The target was Mediator of RNA polymerase II transcription subunit 20 (mdt-20) from Caenorhabditis briggsae.

Target sequence: MGVSWVFEAEQTAKSVERILEGIGAELMGQFQVDVIPYNPATPSTDYATNIVMHHSKCPQSTFSICPKTDFRVSPKAVCDRGFDLILGKLAGGLVIDNAGKIEINGNEYNIHSDWTVRVGTATQGTTVKGVVVEVEYDPTVIIVQCREMMAEFIKQVFNKYHETQPEIFKITEKPERYSTLDTMWQYLQIAAKLRKKT

Starting antibody Fv, with heavy (HC) and light (LC) chains each numbered sequentially: VH: EVQLVQSGAEVKKPGATVKISCKVSGYTFTDYYMNWVQQAPGKGLEWMGWVDPEDGETDVAEKFQGRVTITADTSTDTAYMELSSLRSEDTAVYYCATDLYYWGDYFDYWGQGTTVTVSS VL: DIQMTQSPSSLSASVGDRVTITCKASQSISSYVDWYQQKPGKAPKLLIYAASSLQSGVPSRFSGSGSGTDFTFTISSLQPEDIATYYCQQSYSTPYTFGGGTKVEIK

Structure prediction before any mutation:
Amino acid sequence: MGVSWVFEAEQTAKSVERILEGIGAELMGQFQVDVIPYNPATPSTDYATNIVMHHSKCPQSTFSICPKTDFRVSPKAVCDRGFDLILGKLAGGLVIDNAGKIEINGNEYNIHSDWTVRVGTATQGTTVKGVVVEVEYDPTVIIVQCREMMAEFIKQVFNKYHETQPEIFKITEKPERYSTLDTMWQYLQIAAKLRKKT
Amino acid sequence: EVQLVQSGAEVKKPGATVKISCKVSGYTFTDYYMNWVQQAPGKGLEWMGWVDPEDGETDVAEKFQGRVTITADTSTDTAYMELSSLRSEDTAVYYCATDLYYWGDYFDYWGQGTTVTVSS
Amino acid sequence: DIQMTQSPSSLSASVGDRVTITCKASQSISSYVDWYQQKPGKAPKLLIYAASSLQSGVPSRFSGSGSGTDFTFTISSLQPEDIATYYCQQSYSTPYTFGGGTKVEIK
């Protein structure tokens, strides 16, 4: 995966897709992201909420984040799909919160081979919570090489959203290689806010 | 130790404005929403709205729209609720409340309450 | 908006009695119901979250159950210190809404 910029769109998914089609984006297929909370069986200091996530682009991976105040201090892991089975067998530890699950389902587009744009509708149960857009620049994993170009792309295509950078893009004090967990953190933050909306 | 400490009781006349503060300690203020709850004398609890202290985004219940402003000052770790055009029915105890649970919106921490009396 | 209809509005019971309070949501809210205890002059105190999960430090005589639209809060053996008003709250979507409350008294 390259560097991704994930944001909530104010328009409908159809409207966003019409914009992409209007600039010649090629429909590549469907995508899905799910964000699944696992809660301690009893509130305690020994266990913490674990947010388990999957992205259809990484079908063999399970992402796990115990969210804290910011990304750098949040325990996190990338596991194979066997982790999902282990979670189901933890006696007395963690309980799945199916009602709190956010699912993002939609379409993936390609623009000039270098850009991938994913447009999805976020739902909680049967309730639509919002529209999520992921803009990925495939050629690099180095944020400083692409973040201004990504902002300009978002400005040119959508004429907004480019002024609110993801938290991970604001970390300028140490060089970091962008990873899939950075993308999943963005999805986690958006899902958490969407869950609190009507 | 998590603490939410509210400003003191206020007596106001109809048409005035009140601004209640809620100063937090014991957790990172910007990480969690701050909520406001009204309780009229002898009545139940009514949610007024929340603010996200990180970016100032708010949601306000329809009953209070146009009269309530909910804000946060990250330099002092203090949330504010301002209620304008006060009426006698706004006489109530006002609470700030937060959850420190990432996926829950239940309120496990509450301020001590601020009594506002609106009388002519 | 999701209405929470709580009943009864008040009840009187003896020490040791089983007390049951109900809330009905105007639409399905899964398990996003929380229960609060409020004593006079005090802020509410969270007892039960997610319909059935007991908050840390809360005595085991308190319990909750339900999913969808119908929720129940139970005190298995009423104690003198349980004199209070109890509220349900839906935490599924904003505006968050509370039930009308149930005042519990000792005979």

All structures and changes in binding were predicted computationally, and none was measured in the lab.

## Mutant 1: HC CDR2 and two LC tyrosines

HC W50Y in CDR2, LC Y32Q in CDR1 and LC Y49V in the framework were together computed to be unfavorable relative to the starting design. Each shrank or removed an aromatic side chain, but neither design could be placed reliably on the target, so contacts offered no explanation. The starting design was kept.

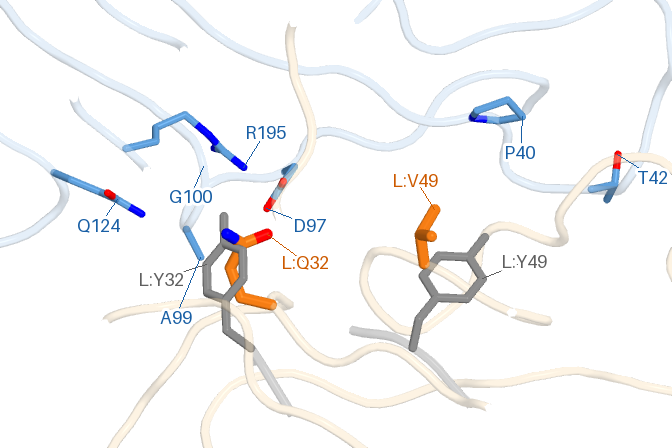
LC Y32Q and Y49V, with old side chains in gray, new ones in orange and target residues, including D97, A99 and Q124, in blue. Throughout, dashed lines are the polar contacts of just the one model drawn; the discussion ignores those that don't recur across predictions.

## Mutant 2: Both CDR3 loops

Pairing HC D105S with LC S91D left predicted binding about unchanged. The replacements effectively moved a negative charge from one CDR3 to the other. The binding mode remained uncertain, and neither was retained.

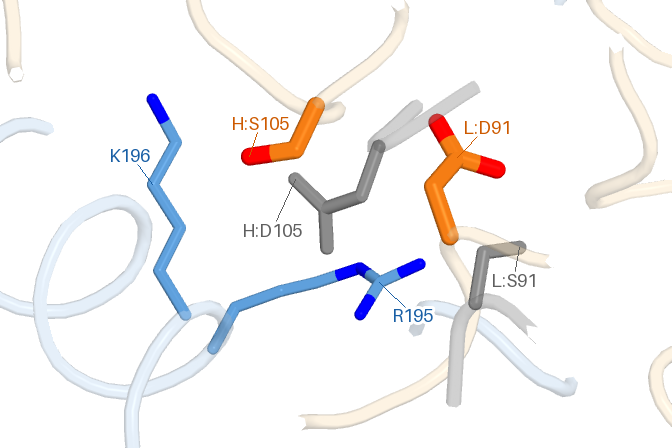
HC D105S and LC S91D with target R195 and K196.

## Mutant 3: HC 99 to 101

The CDR3 replacements HC D99G, L100R and Y101D were predicted to improve binding over the starting design. The antibody now took a defined position, with HC D101 against target K68 and HC R100 grazing the target loop from P67 to T69. HC G99 made no consistent contact.

An aspartate may have suited the positively charged lysine, and glycine may have let CDR3 bend differently, but their contributions could not be separated. This mutant became the best design so far.

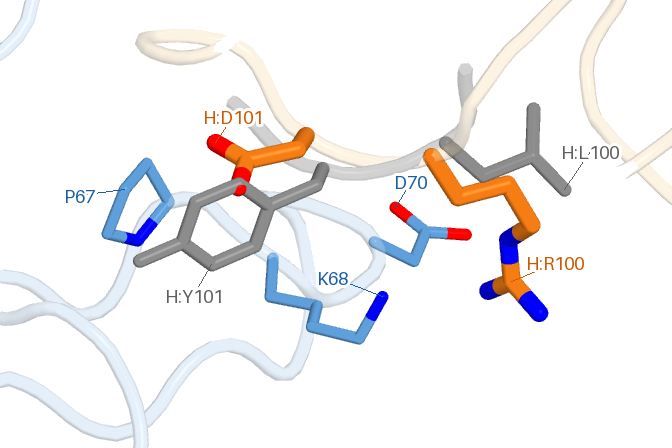
HC Y101D and L100R with target P67, K68 and D70, with the earlier binder superimposed on the new pose.

## Mutant 4: HC 99, 100 and 105

Two reversions, HC G99D and R100L, combined with HC D105S ranked slightly lower than mutant 3. HC D99 gained a salt bridge to target K196, while HC S105 hydrogen-bonded to target R195 where the aspartate had rested against K196. However, HC L100 lacked the arginine's light contact with the target loop, and HC D55 lost its salt bridge to target K193. Gains and losses may have nearly canceled, and the replacements were dropped.

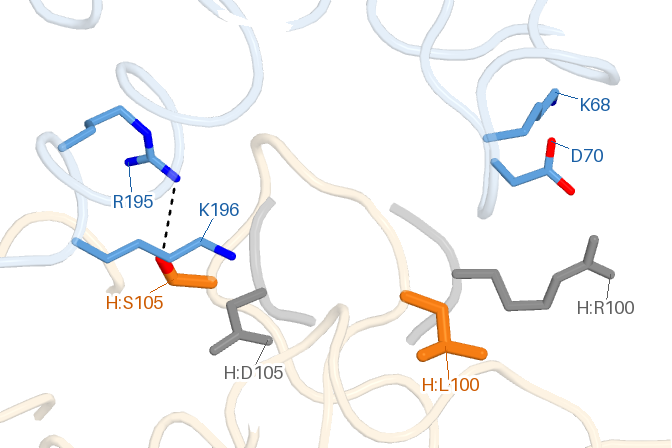
HC D105S and R100L with target K68, D70, R195 and K196.

## Mutant 5: All three HC CDRs

HC D31V, D55E and Y102I were computed to be roughly neutral against mutant 3. In CDR1, HC V31 packed against target D70 and E167, removing a likely repulsion from D70 but also a salt bridge to target R72. In CDR2, HC E55 lay against target T164 instead of pairing with K193. In CDR3, HC I102 packed against target W185, L188 and Q189, whereas the tyrosine had engaged P67 and F71. The exchange appeared about even, and mutant 3 was kept.

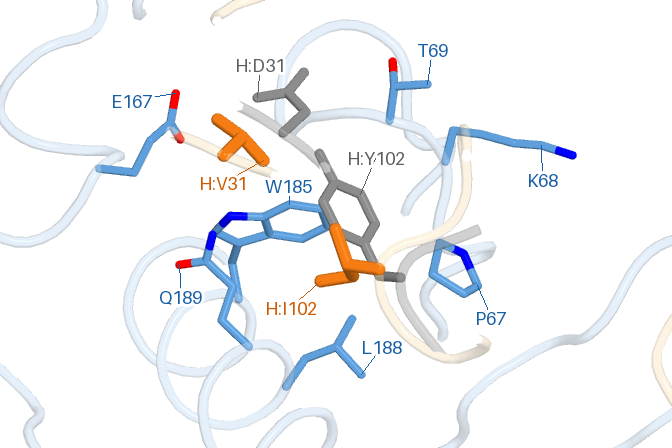
HC Y102I and D31V with target residues including P67, E167, W185, L188 and Q189.

## Mutant 6: HC CDR2 and both CDR3 loops

A mutant carrying HC E54R, G99D, D101P and G104N plus LC S93D ranked far higher than mutant 3. The antibody shifted on the target. HC D99 formed a salt bridge to target K196, and two marginal contacts became specific: HC N104 hydrogen-bonded to target T49, and LC D93 paired with target K129. The unchanged HC W50 settled against target K193 and K196.

HC P101 only brushed target A192 and K196, giving up the aspartate's contact with K68. HC E54R traded one like-charge neighbor, target E167, for another, K193. Pairing acids with target lysines plausibly helped, but no replacement could be credited alone, and HC D99 had made the same bridge in mutant 4 without a net benefit. All five were carried forward in the new best design so far.

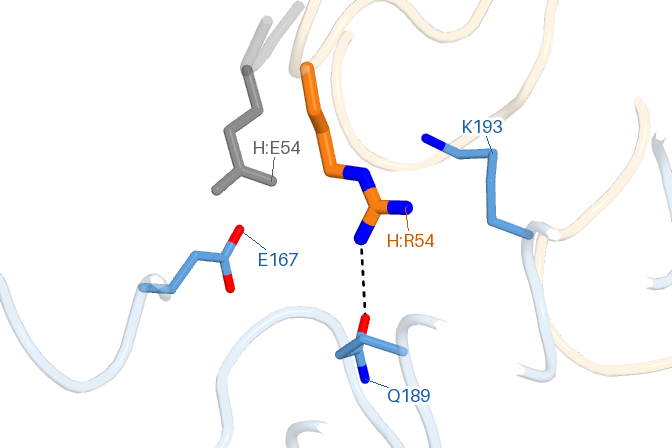
HC E54R with target E167, Q189 and K193.

## Mutant 7: HC 60 and 106

With HC V60Y in the framework and HC Y106W in CDR3, the design ranked level with mutant 6. Neither original residue had touched the target consistently. HC Y60 just reached target T198, and HC W106 packed against target Y47, as did LC Y49. These added contacts apparently contributed little, and the pair was not adopted.

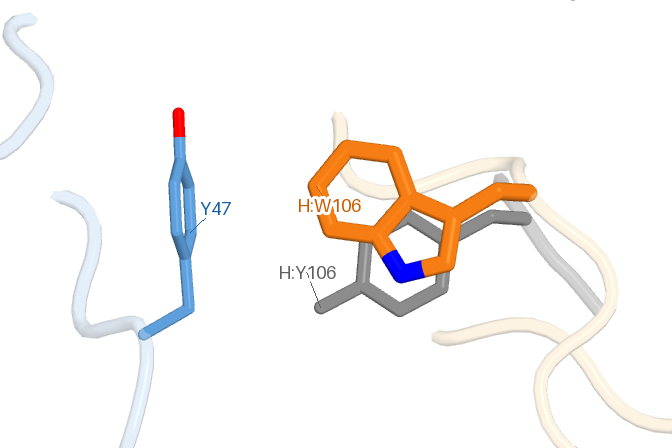
HC Y106W with target Y47.

## Mutant 8: HC 60 and 98

Combining HC V60Y with HC T98R, at the base of CDR3, made no clear difference to predicted binding. Neither position engaged the target steadily, before or after. Elsewhere, HC N104 gained a hydrogen bond to target Y47, while HC Y33 and W50 lost their packing against target K193. Mutant 6 remained the best design so far.

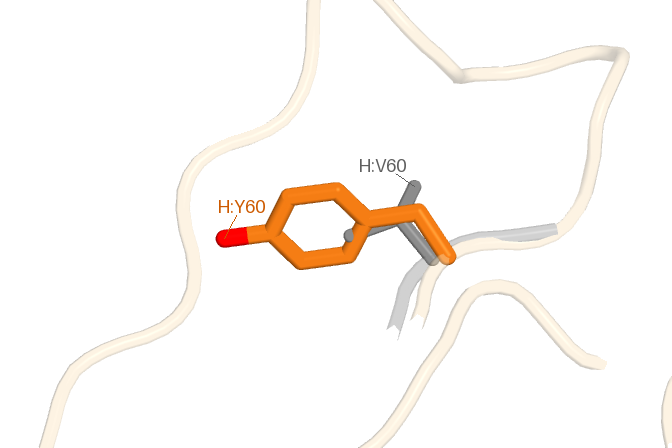
HC V60Y, with no target residue near enough to be drawn.

## Mutant 9: HC 106

On its own, HC Y106W was computed to be neutral relative to mutant 6. The larger ring again reached target Y47, which the tyrosine had not, while HC E57 lost its packing against target K193. A new aromatic contact was thus not enough to raise the ranking, and mutant 6 was kept.

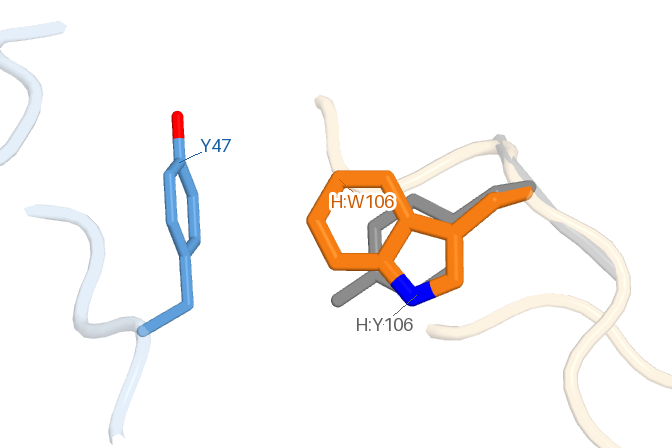
The single replacement HC Y106W beside target Y47.

## Mutant 10: HC 104 and 106

HC N104S together with Y106W ranked about the same as mutant 6. The shorter serine only skimmed target Y47 and T49, losing the asparagine's hydrogen bond, while HC W106 again met target Y47. Since HC Y106W alone had been neutral, the bond to target T49 appeared dispensable. This pair was also set aside.

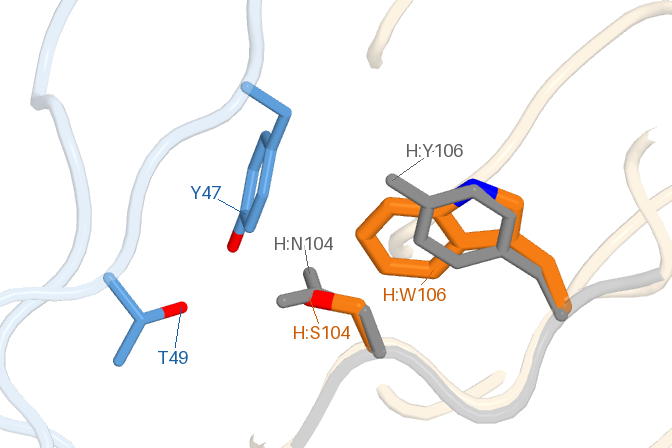
HC N104S and Y106W with target Y47 and T49.

## Mutant 11: HC 60, 98 and 104

HC V60Y, T98R and N104Y were predicted to impair binding relative to mutant 6. HC Y60 and R98 still made no steady contact. HC Y104 exchanged the hydrogen bond to target T49 for bonds to target N39 and D97, and packed against N39 and T49.

Mutant 8 had carried the other two replacements without penalty, even with the same loss of packing on target K193, which implicated the tyrosine. Its bulk may have disturbed the seating of CDR3 despite the added contacts. The mutant was discarded.

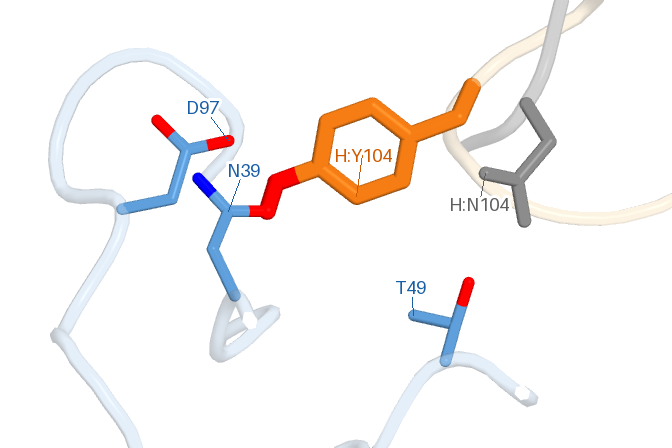
HC N104Y with target N39, T49 and D97.

## Mutant 12: HC 106 and 109

Joining HC Y106W to Y109P was computed to be slightly favorable over mutant 6. HC W106 packed against target Y47 as before, and HC R54 no longer sat near target K193, but both changes had also occurred in neutral mutants. HC 109 made no consistent contact as either tyrosine or proline, so contacts did not explain the small gain. Proline may have restrained the base of CDR3. Both replacements entered the best design so far.

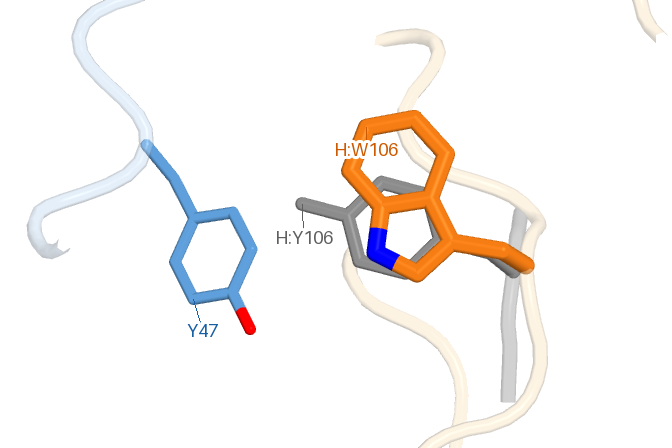
HC Y106W shown with target Y47.

## Mutant 13: HC 54, 102 and 103

HC R54H, Y102S and W103S ranked far lower than mutant 12, and no reliable binding mode remained. HC R54 had only grazed target Q189. By contrast, HC Y102 had packed against target P67, L188, Q189 and A192, hydrogen-bonding to Q189. HC W103 had filled a largely hydrophobic site including target V35, P37, I51, L188, A191 and A192, and bonded to the backbone of target G100.

Serine is too small and polar to cover such surfaces, so losing the rings was the likeliest cause, although neither was tested alone. Mutant 12 was kept.

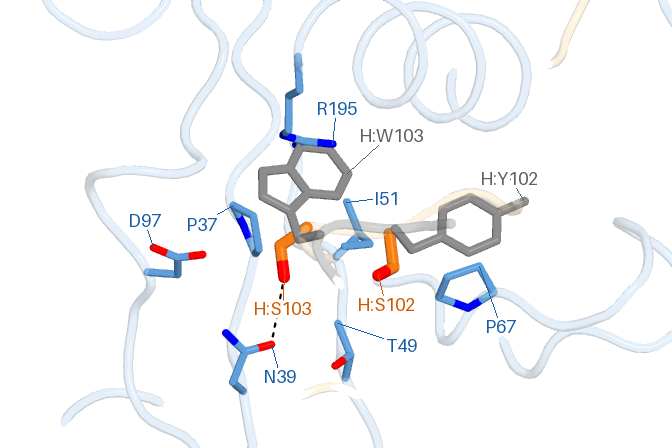
HC W103S and Y102S with target residues including P37, I51, P67 and R195.

## Mutant 14: HC 31, HC 99 and LC 92

The combination of HC D31S, HC D99L and LC Y92V was predicted to impair binding severely relative to mutant 12, leaving the antibody's position uncertain. Previously, HC D31 had rested against target T69, and HC D99 had formed a salt bridge to target K196. LC Y92, in CDR3, had packed against target A99 and Q124 and bonded to the A99 backbone.

Leucine cannot form a salt bridge, and valine lacks tyrosine's reach and hydroxyl. Either loss could have mattered, but the three replacements were not separated. None was retained.

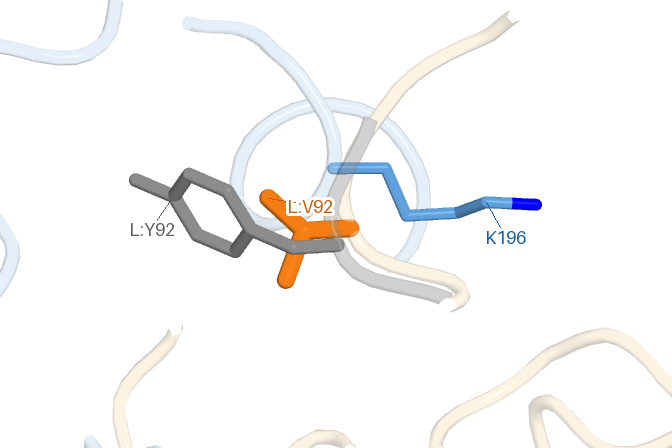
LC Y92V with target K196, with the earlier binder superimposed on the new pose.

## What the predictions favored

Mutant 12 was the best design overall, ranking far higher than the start, with a confidently predicted interface. It differed from the start by HC E54R, L100R, Y101P, G104N, Y106W and Y109P, and LC S93D.

Final design: VH: EVQLVQSGAEVKKPGATVKISCKVSGYTFTDYYMNWVQQAPGKGLEWMGWVDPRDGETDVAEKFQGRVTITADTSTDTAYMELSSLRSEDTAVYYCATDRPYWNDWFDPWGQGTTVTVSS VL: DIQMTQSPSSLSASVGDRVTITCKASQSISSYVDWYQQKPGKAPKLLIYAASSLQSGVPSRFSGSGSGTDFTFTISSLQPEDIATYYCQQSYDTPYTFGGGTKVEIK

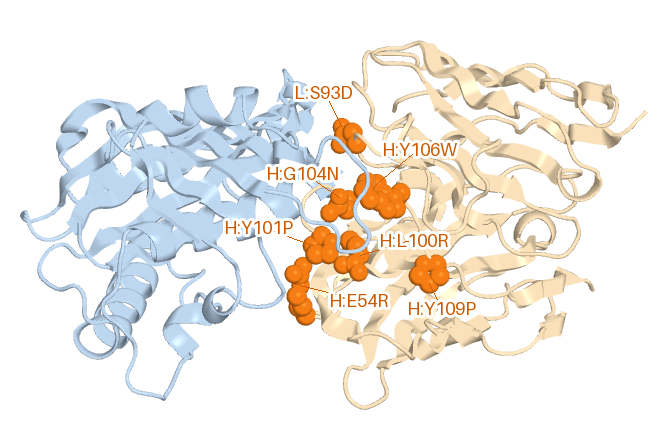
The final complex, with the target in pale blue, the binder in pale orange and side chains that differ from the start as orange spheres.

The predictions favored large aromatic residues at HC 102 and 103, covering the target helix around L188 and A192 and the adjoining hydrophobic surface. Around them, they favored acidic side chains facing the target's positive charges: HC D52, D55 and E57 at target K193, HC D99 and D105 at target K196, and LC D93 at target K129. HC Y33 and W50 added aromatic packing against target K193 and K196, while LC Y32 and Y92 met target D97 and A99, respectively. These roles were inferred from modelled contacts and combined replacements.

At HC 104, the predictions accepted a small polar residue, asparagine or serine, and argued against tyrosine. Tryptophan at HC 106 accompanied a slight gain only alongside proline at HC 109. Above all, they favored avoiding combinations that stripped the rings from HC 102 and 103, or that removed the HC 99 charge along with the LC 92 tyrosine.